Edits to a nanobody against a bacterial RimJ/RimL family protein N-acetyltransferase

Target sequence: MFLTTERLTVRRFRADDAAVFAAYRSLPEVARYQSWDAPYPLDQAIEAVRDFAAGDPDAPGWFQYAIDRDGELIGDIGVNLYDNLRQAELGFTLDPRYQGQGYATEAVGALIDHLFRQRDLHRISAECDARNGPSARLLERLGFRREGRRVENSWFKGEWADDLLFGLLAKDRIS

Starting nanobody (both chains are numbered sequentially, without an antibody scheme): QVQLVESGGGLVQPGRSLRLSCAASGYTFGRGPTAWYRQAPGKQRELVASISSFGTTNYADSVKGRFTISRDNGKNTVYLQMNSLKPEDTAVYYCNVGSQGYWGQGTQVTVSS

Structure prediction before any mutation:
């Protein structure tokens, strides 16, 4: 699957993404509020990228998209398609070298529009750590409604942490 | 380093139950979706059950009403309760965190009289 934006391509992972994927996921600031611990080993990245490339974005379950700028991987978007094929949740990671330039908004926004228009989704959900201000602001910029806060719901990296919950309906994004 | 370790597999008679566990180190289940897959000999790996970061569960049609996926964030463990087991459920069962590309080593479930 390929989506083209002004500056970016949202594409399937390929084998030569593994080194860059491992590198940006190994940065402590990237992993801080994410489920994995840094460093992210290269040998695991090779296997992960192989699995991502072989996945089926039309089937229920997880699928990982690559964000590409001029042939280079700069981040990733994960979509967990629910069994009803009308709802999904998403998460995203951007290489810090490319932050602050609207790339995440551009790529995630394009994928959201595709999911609503081409895949006929009704609703997309997202969550982030309450301390992850940049991700929360990005979700709000994309039109997500802040739907709640789960206080100390996550035992996360040695401490209890709050979750922010977001939702977006097709009718609120496209009309 | 992320490690996923499945346990609880075994040989059981049809109609019996098993409970599989997936324990994680270096990964936190409460912040991401987790799934159970299975692979029978000569078959492709198939999704059995998943639990979203929001707690929403999904099941393959072949296991609906018999299997239950759950998560215990305090123990950082995901479970698959398998009731009314059938010979067709015989497979290696894998815990998977697709967003991170992590798979466990698998645990064998054999349903045979």
């Amino acid at each position: 699957m390929f989506l083209t934006t002004e500056r970016l391509t949202v594409r399937r992972f390929r084998a030569d993404d593994a080194a860059v994927f491992a590198a940006y996921r190994s940065l402590p600031e990237v992993a801080r509020y994410q489920s994995w611990d840094a460093p992210y080993p290269l040998d695991q990245a090779i296997e992960a990228v192989r699995d991502f490339a072989a996945g089926d974005p039309d089937a229920p379950g997880w699928f990982q998209y690559a964000i590409d700028r001029d042939g280079e991987l700069i981040g990733d978007i994960g979509v967990n398609l629910y069994d009803n094929l009308r709802q999904a949740e998403l998460g995203f990671t951007l290489d810090p070298r490319y932050q602050g330039q609207g790339y995440a908004t551009e790529a995630v926004g394009a994928l959201i529009d595709h999911l609503f228009r081409q895949r006929d989704l009704h609703r997309i959900s997202a969550e982030c750590d309450a301390r992850n201000g940049p991700s929360a602001r990005l979700l709000e910029r994309l039109g997500f409604r802040r739907e709640g806060r789960r206080v100390e719901n996550s035992w996360f990296k040695g401490e209890w942490a709050d979750d922010l919950l977001f939702g977006l309906l097709a009718k609120d994004r496209i009309s | 380093q992320v490690q996923l370790v499945e346990s609880g597999g075994g040989l059981v008679q049809p109609g019996r139950s098993l409970r599989l566990s997936c324990a994680a180190s270096g990964y936190t289940f409460g912040r991401g979706p987790t799934a159970w897959y299975r692979q029978a000999p000569g078959k492709q790996r198939e999704l059995v059950a998943s639990i979203s970061s929001f707690g929403t569960t999904n099941y393959a049609d072949s296991v609906k009403g018999r299997f239950t996926i759950s998560r215990d964030n305090g123990k950082n463990t995901v479970y698959l309760q398998m009731n009314s087991l059938k010979p067709e459920d015989t497979a290696v069962y894998y815990c998977n965190v697709g967003s991170q590309g992590y798979w466990g080593q698998g645990t064998q479930v054999t349903v045979s009289s």

Every structure and outcome here was predicted by computation, and none was measured.

Trial 1. Changing glycine 30 to arginine, in the binder's CDR1, reduced predicted binding. The glycine had only grazed the target's Ser154. The arginine packed against that serine, hydrogen-bonded to it and formed a salt bridge with Asp163, but it also brought its positive charge near the target's Arg150. Repulsion may have outweighed the gains, and the starting design was retained.

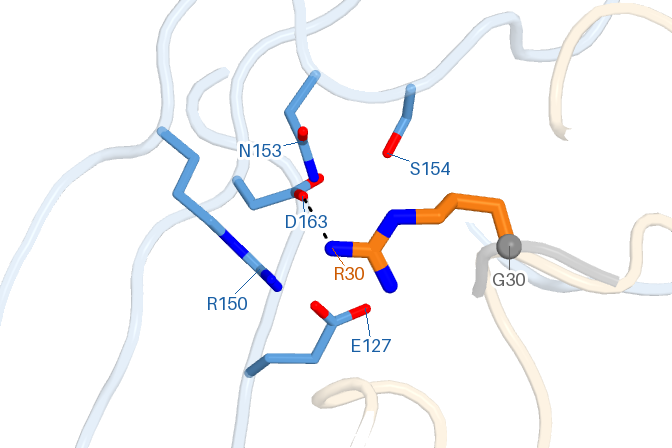
Glycine 30 to arginine near the target's Arg150, Ser154 and Asp163, with the old side chain gray, the new one orange and target residues blue. In every panel, a dashed line is a polar contact in that particular model; the text goes by what most predictions agree on, which may be fewer bonds.

Trial 2. Glycine 26 to serine in CDR1, with glycine 98 to serine in CDR3, gave a poorer predicted binder. Ser98 packed on the target's Trp62, which the glycine had only brushed, and the binder's Ser53 gained a hydrogen bond to Glu127. However, position 26 lost its backbone hydrogen bond to the target's Asp37. Glycine's flexibility may have allowed that pairing, though neither edit was tested alone. Both were dropped.

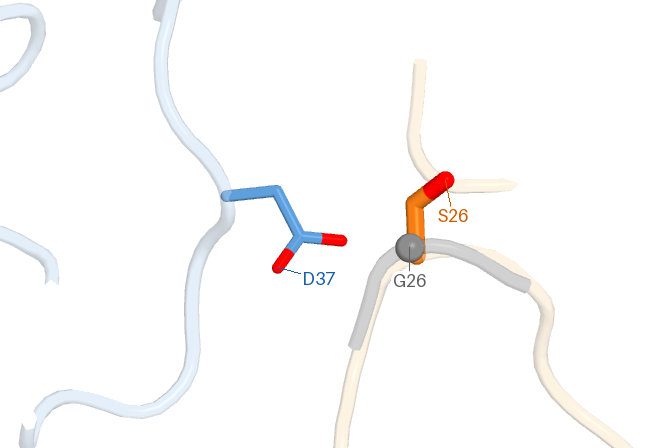
Glycine 26 to serine beside the target's Asp37.

Trial 3. With arginine 31 to lysine and proline 33 to serine, both in CDR1, the binder was predicted to bind far worse. No reliable placement on the target remained. Arg31 had formed salt bridges with the target's Asp129 and Asp163 and hydrogen bonds to Ser154 and the Asp162 backbone, while Pro33 had rested on Trp62. Lysine keeps the charge but cannot bond in as many directions, and serine offers little surface to an aromatic ring. Either could have been responsible, and neither was kept.

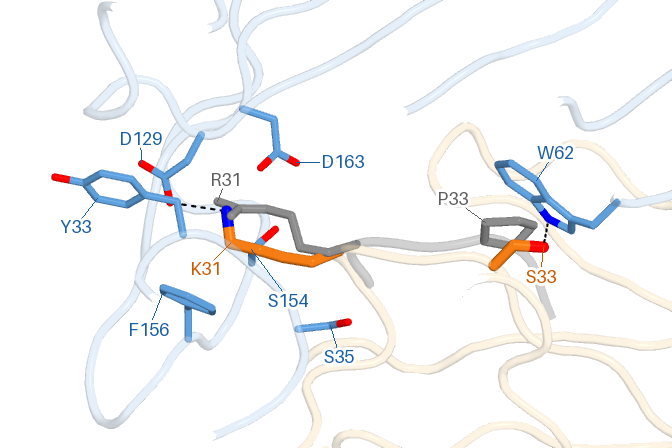
Arginine 31 to lysine and proline 33 to serine, with the target's Trp62, Asp129, Phe156 and Asp163.

Trial 4. Glycine 30 to arginine, paired with glutamine 100 to aspartate in CDR3, improved predicted binding. Asp100 turned a hydrogen bond to the target's Arg25 into a salt bridge, while keeping contact with Trp36 and the backbone bond to Tyr40. Arg30 again lay near both the target's Asp163 and Arg150. The binder's Val2 and Tyr27 also settled onto Trp36. Since only Asp100 separated this variant from trial 1, the aspartate made the difference, probably by complementing Arg25. With both edits, this became the best design so far.

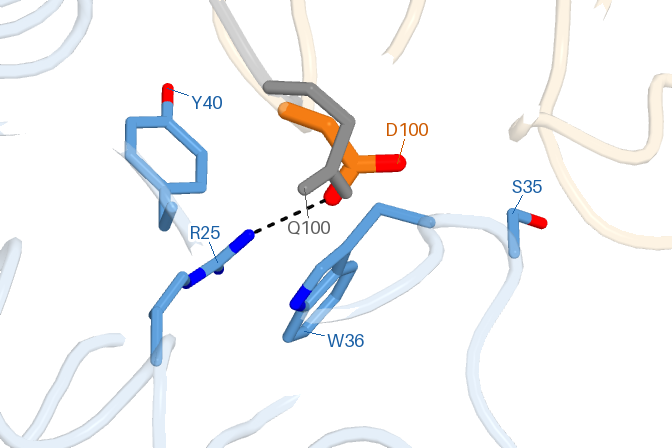
Glutamine 100 to aspartate among the target's Arg25, Trp36 and Tyr40.

Trial 5. Arginine 31 to threonine in CDR1, with glycine 101 to leucine in CDR3, was computed to be strongly unfavorable. The binding arrangement became uncertain. A short, neutral threonine could hardly replace the arginine's salt bridges to the target's Glu127, Asp129 and Asp163. Leucine also added bulk where the glycine backbone had bonded to the target's Gln44. The effects could not be separated, and both edits were discarded.

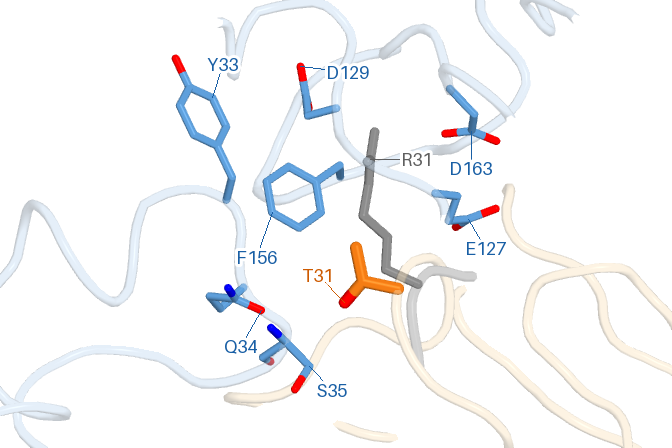
Arginine 31 to threonine facing the target's Glu127, Asp129 and Asp163.

Trial 6. Tyrosine 102 to valine, in CDR3, made a much poorer predicted binder. The tyrosine ring had lain against the target's Tyr40 and Gln44, whereas the shorter valine held no consistent contact. The binder's Val2 also left Trp36, and Gly26 and Thr28 lost backbone bonds to the target's Asp37 and Ser35. The ring therefore seemed to steady a wider region than it touched, and it stayed.

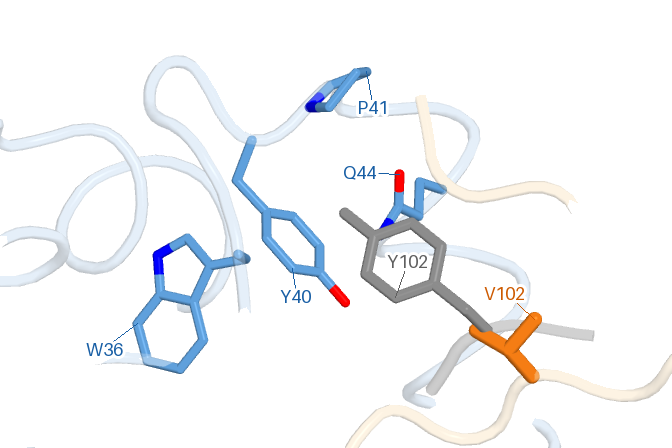
Tyrosine 102 to valine beside the target's Tyr40 and Gln44.

Trial 7. Predicted binding was sharply reduced by asparagine 58 to lysine, in CDR2. The asparagine had packed on the target's Asp83 and hydrogen-bonded to its backbone, but the variant could not be positioned with confidence. A nearby acidic residue was thus no guarantee that lysine would help, perhaps because the contact depended on a short amide reaching the backbone. Asn58 remained.

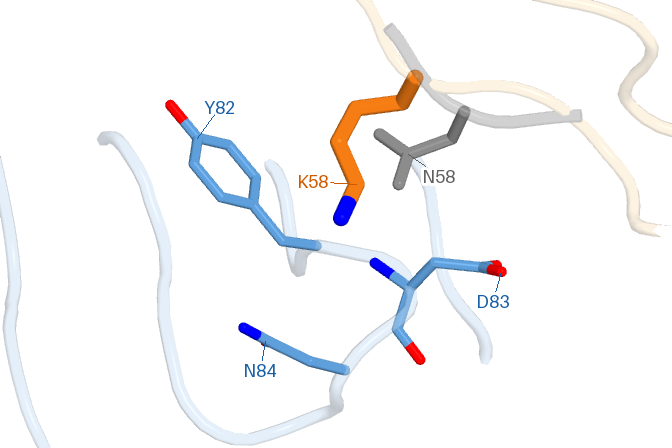
Asparagine 58 to lysine near the target's Tyr82, Asp83 and Asn84.

Trial 8. Serine 99 to threonine, in CDR3, was far inferior by the score. The serine had sat against the target's Trp62, with its backbone bonded to Gln64, and the threonine variant had no dependable modelled position. Branching next to the backbone may have crowded this spot or altered the loop's shape. The edit was dropped.

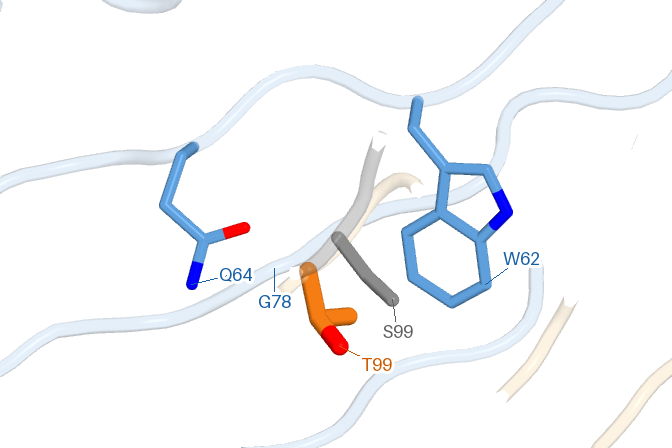
Serine 99 to threonine beside the target's Trp62 and Gln64.

Trial 9. After arginine 30 to serine and aspartate 100 to glutamine, the binder was predicted to bind worse. Ser30 hydrogen-bonded to the target's Ser154 and avoided the repulsion from Arg150, but gave up the salt bridge with Asp163. Gln100 returned to a simple hydrogen bond with Arg25, and the binder's Val2 and Tyr27 came off Trp36. New hydrogen bonds from the binder's Arg31 and Asn73 apparently did not compensate. This agreed with trial 4, although two positions changed, and Arg30 and Asp100 were retained.

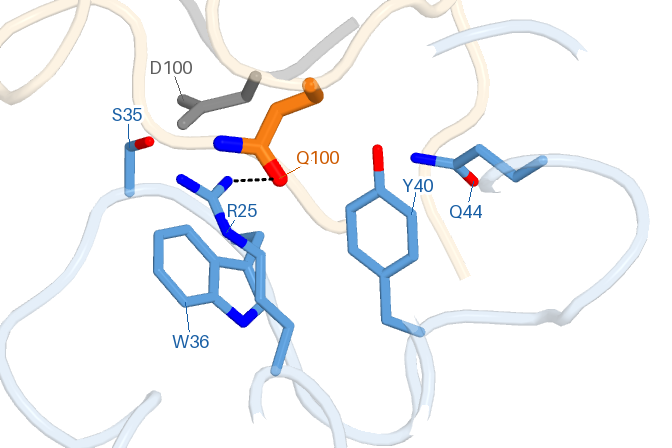
Aspartate 100 to glutamine with the target's Arg25, Trp36 and Tyr40.

Trial 10. Threonine 28 to phenylalanine in CDR1, with serine 99 to glutamate in CDR3, was computed to be unfavorable. Thr28 had bonded through its backbone to the target's Ser35 and packed on Phe156, while the phenylalanine merely skimmed Phe156 and Lys157. The binder's Gly26 lost its bond to Asp37, though Arg30 gained a salt bridge with Asp129. Glu99 preserved the serine's contacts, so disrupted CDR1 backbone pairing was the likelier, though unproven, cause. Neither edit was carried forward.

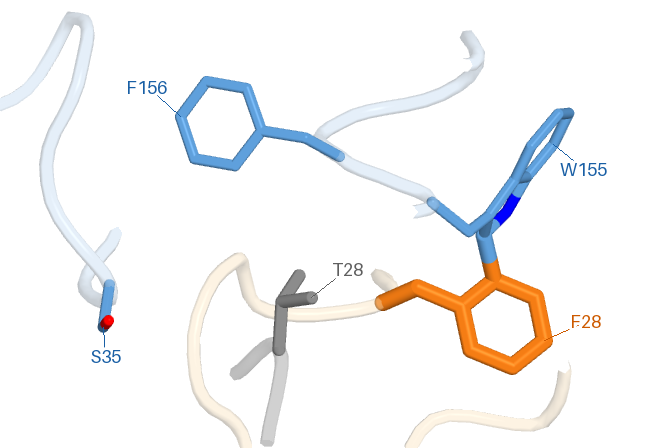
Threonine 28 to phenylalanine near the target's Ser35, Trp155 and Phe156.

Trial 11. Phenylalanine 54 to tyrosine in CDR2, with glycine 101 to glutamine in CDR3, greatly reduced predicted binding. No trustworthy complex emerged. Phe54 had lain on the target's strand residues Glu89, Ser125, Ala126, Glu127 and Leu165, where an added hydroxyl might not have fitted. Alternatively, as in trial 5, a side chain at position 101 might have disturbed the backbone bond to the target's Gln44. Both edits were set aside.

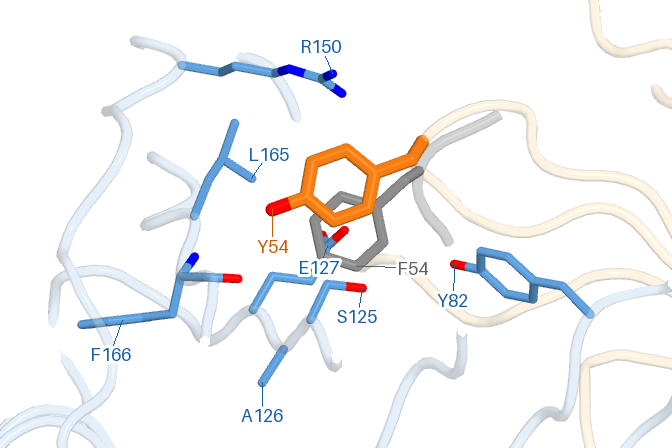
Phenylalanine 54 to tyrosine against the target's Ser125, Ala126, Glu127 and Leu165.

Trial 12. Serine 99 to glycine was inferior by the score. The packing on the target's Trp62 and backbone bond to Gln64 faded to glancing contacts, and the binder's Gly101 lost its bond to Gln44. Together with the threonine and glutamate variants, this suggested that position 99 benefited from a side chain, but one unbranched at its base. The serine stayed.

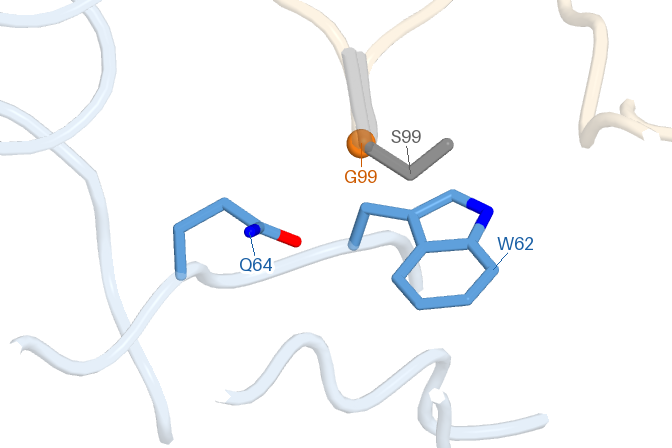
Serine 99 to glycine next to the target's Trp62 and Gln64.

Trial 13. Proline 33 to phenylalanine, in CDR1, produced a better predicted binder. Proline had touched only the target's Trp62, whereas the aromatic ring covered Gly61, Trp62 and Asn80. The binder's Arg30 gained a salt bridge with Glu127, Arg31 a hydrogen bond to the target's Tyr33 backbone, and Thr56 one to Glu89. Broader packing and these bonds probably outweighed the loss of some backbone bonding to the target's Ser35 and of Ser52's contact with Tyr82. This became the best design so far.

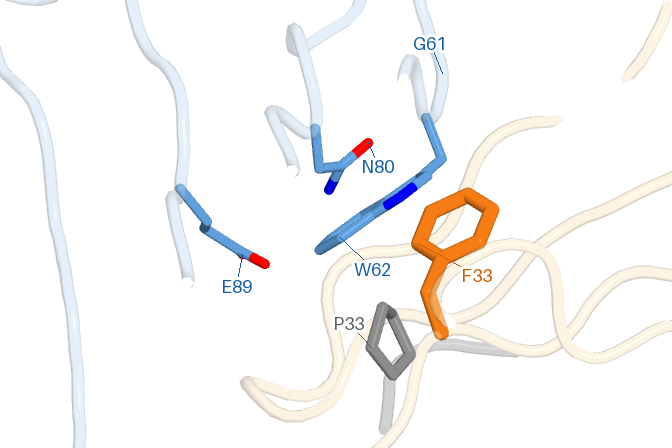
Proline 33 to phenylalanine with the target's Gly61, Trp62 and Asn80.

Trial 14. With threonine 56 to glycine, in CDR2, predicted binding was reduced. Threonine had both packed on the target's Tyr82 and hydrogen-bonded to Glu89, roles suited to a side chain bearing a methyl and a hydroxyl. Glycine made no lasting contact, which plausibly explained the decline, and Thr56 was kept.

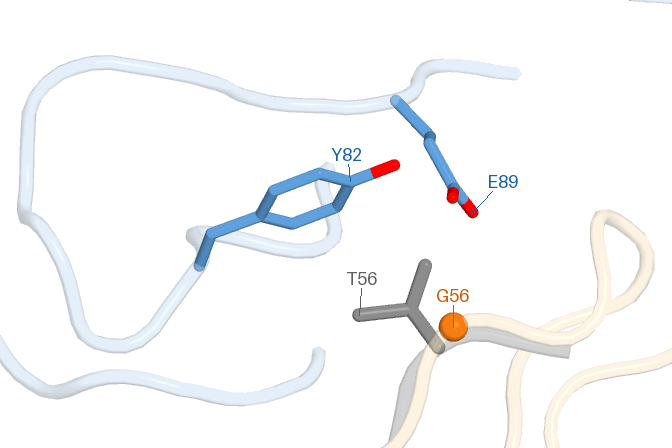
Threonine 56 to glycine beside the target's Tyr82 and Glu89.

Trial 15. The variant with serine 52 to lysine, in CDR2, was predicted to bind far worse. Ser52 had hydrogen-bonded to the target's Glu89, and with lysine the prediction no longer settled on a credible complex. The charge was complementary, but the long side chain may have lacked room where a small hydroxyl had fitted. The edit was discarded.

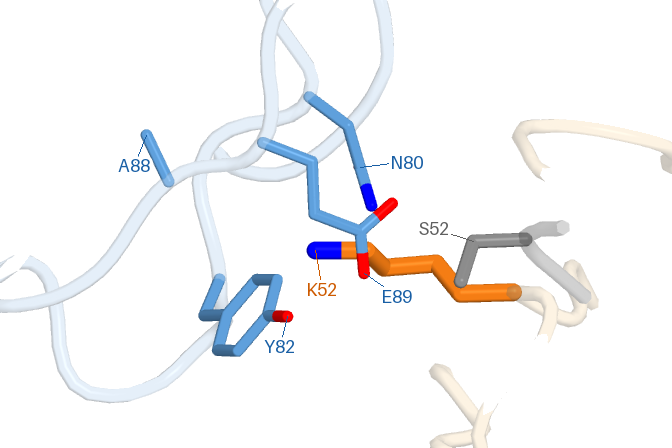
Serine 52 to lysine, overlaid on the earlier design's pose, near the target's Asn80, Tyr82 and Glu89.

The best design overall came from trial 13 and carried glycine 30 to arginine, proline 33 to phenylalanine and glutamine 100 to aspartate. It was predicted to bind far better than the starting nanobody, with a confidently modelled interface.

Final sequence: QVQLVESGGGLVQPGRSLRLSCAASGYTFRRGFTAWYRQAPGKQRELVASISSFGTTNYADSVKGRFTISRDNGKNTVYLQMNSLKPEDTAVYYCNVGSDGYWGQGTQVTVSS

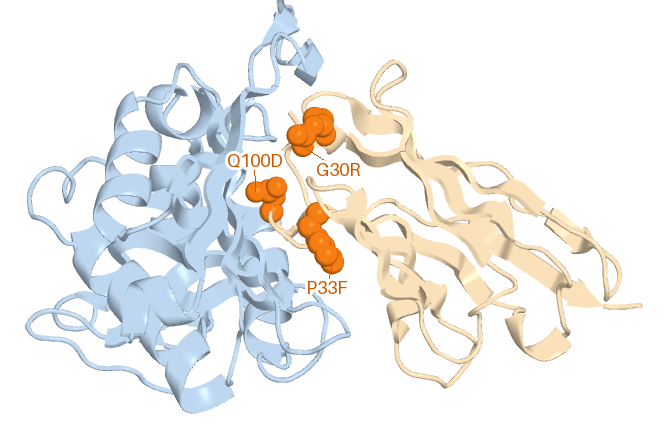
The final complex, with the target pale blue, the binder pale orange and side chains that differ from the start as orange spheres.

The predictions favored a binder with aspartate at 100 facing the target's Arg25, and aromatic rings at 33 against Trp62 and at 102 against Tyr40 and Gln44. They favored small hydroxyl-bearing residues at 52 and 56 by the target's Glu89, serine at 99 and asparagine at 58, although the last made no clear contact in the final model.

The best design also kept Arg31 at the target's Asp129 and Asp163, Phe54 on the strands, Gly101 at Gln44, and Gly26 and Thr28 paired with the Ser35 to Asp37 backbone. These binder residues were changed only in pairs of edits, so their individual importance was less certain. Arg30 reached the target's acidic patch but was unfavorable alone, and its own benefit was never established. The predictions argued against lysine at 52 or 58, threonine at 99, and trimming the side chains at 56, 99 or 102.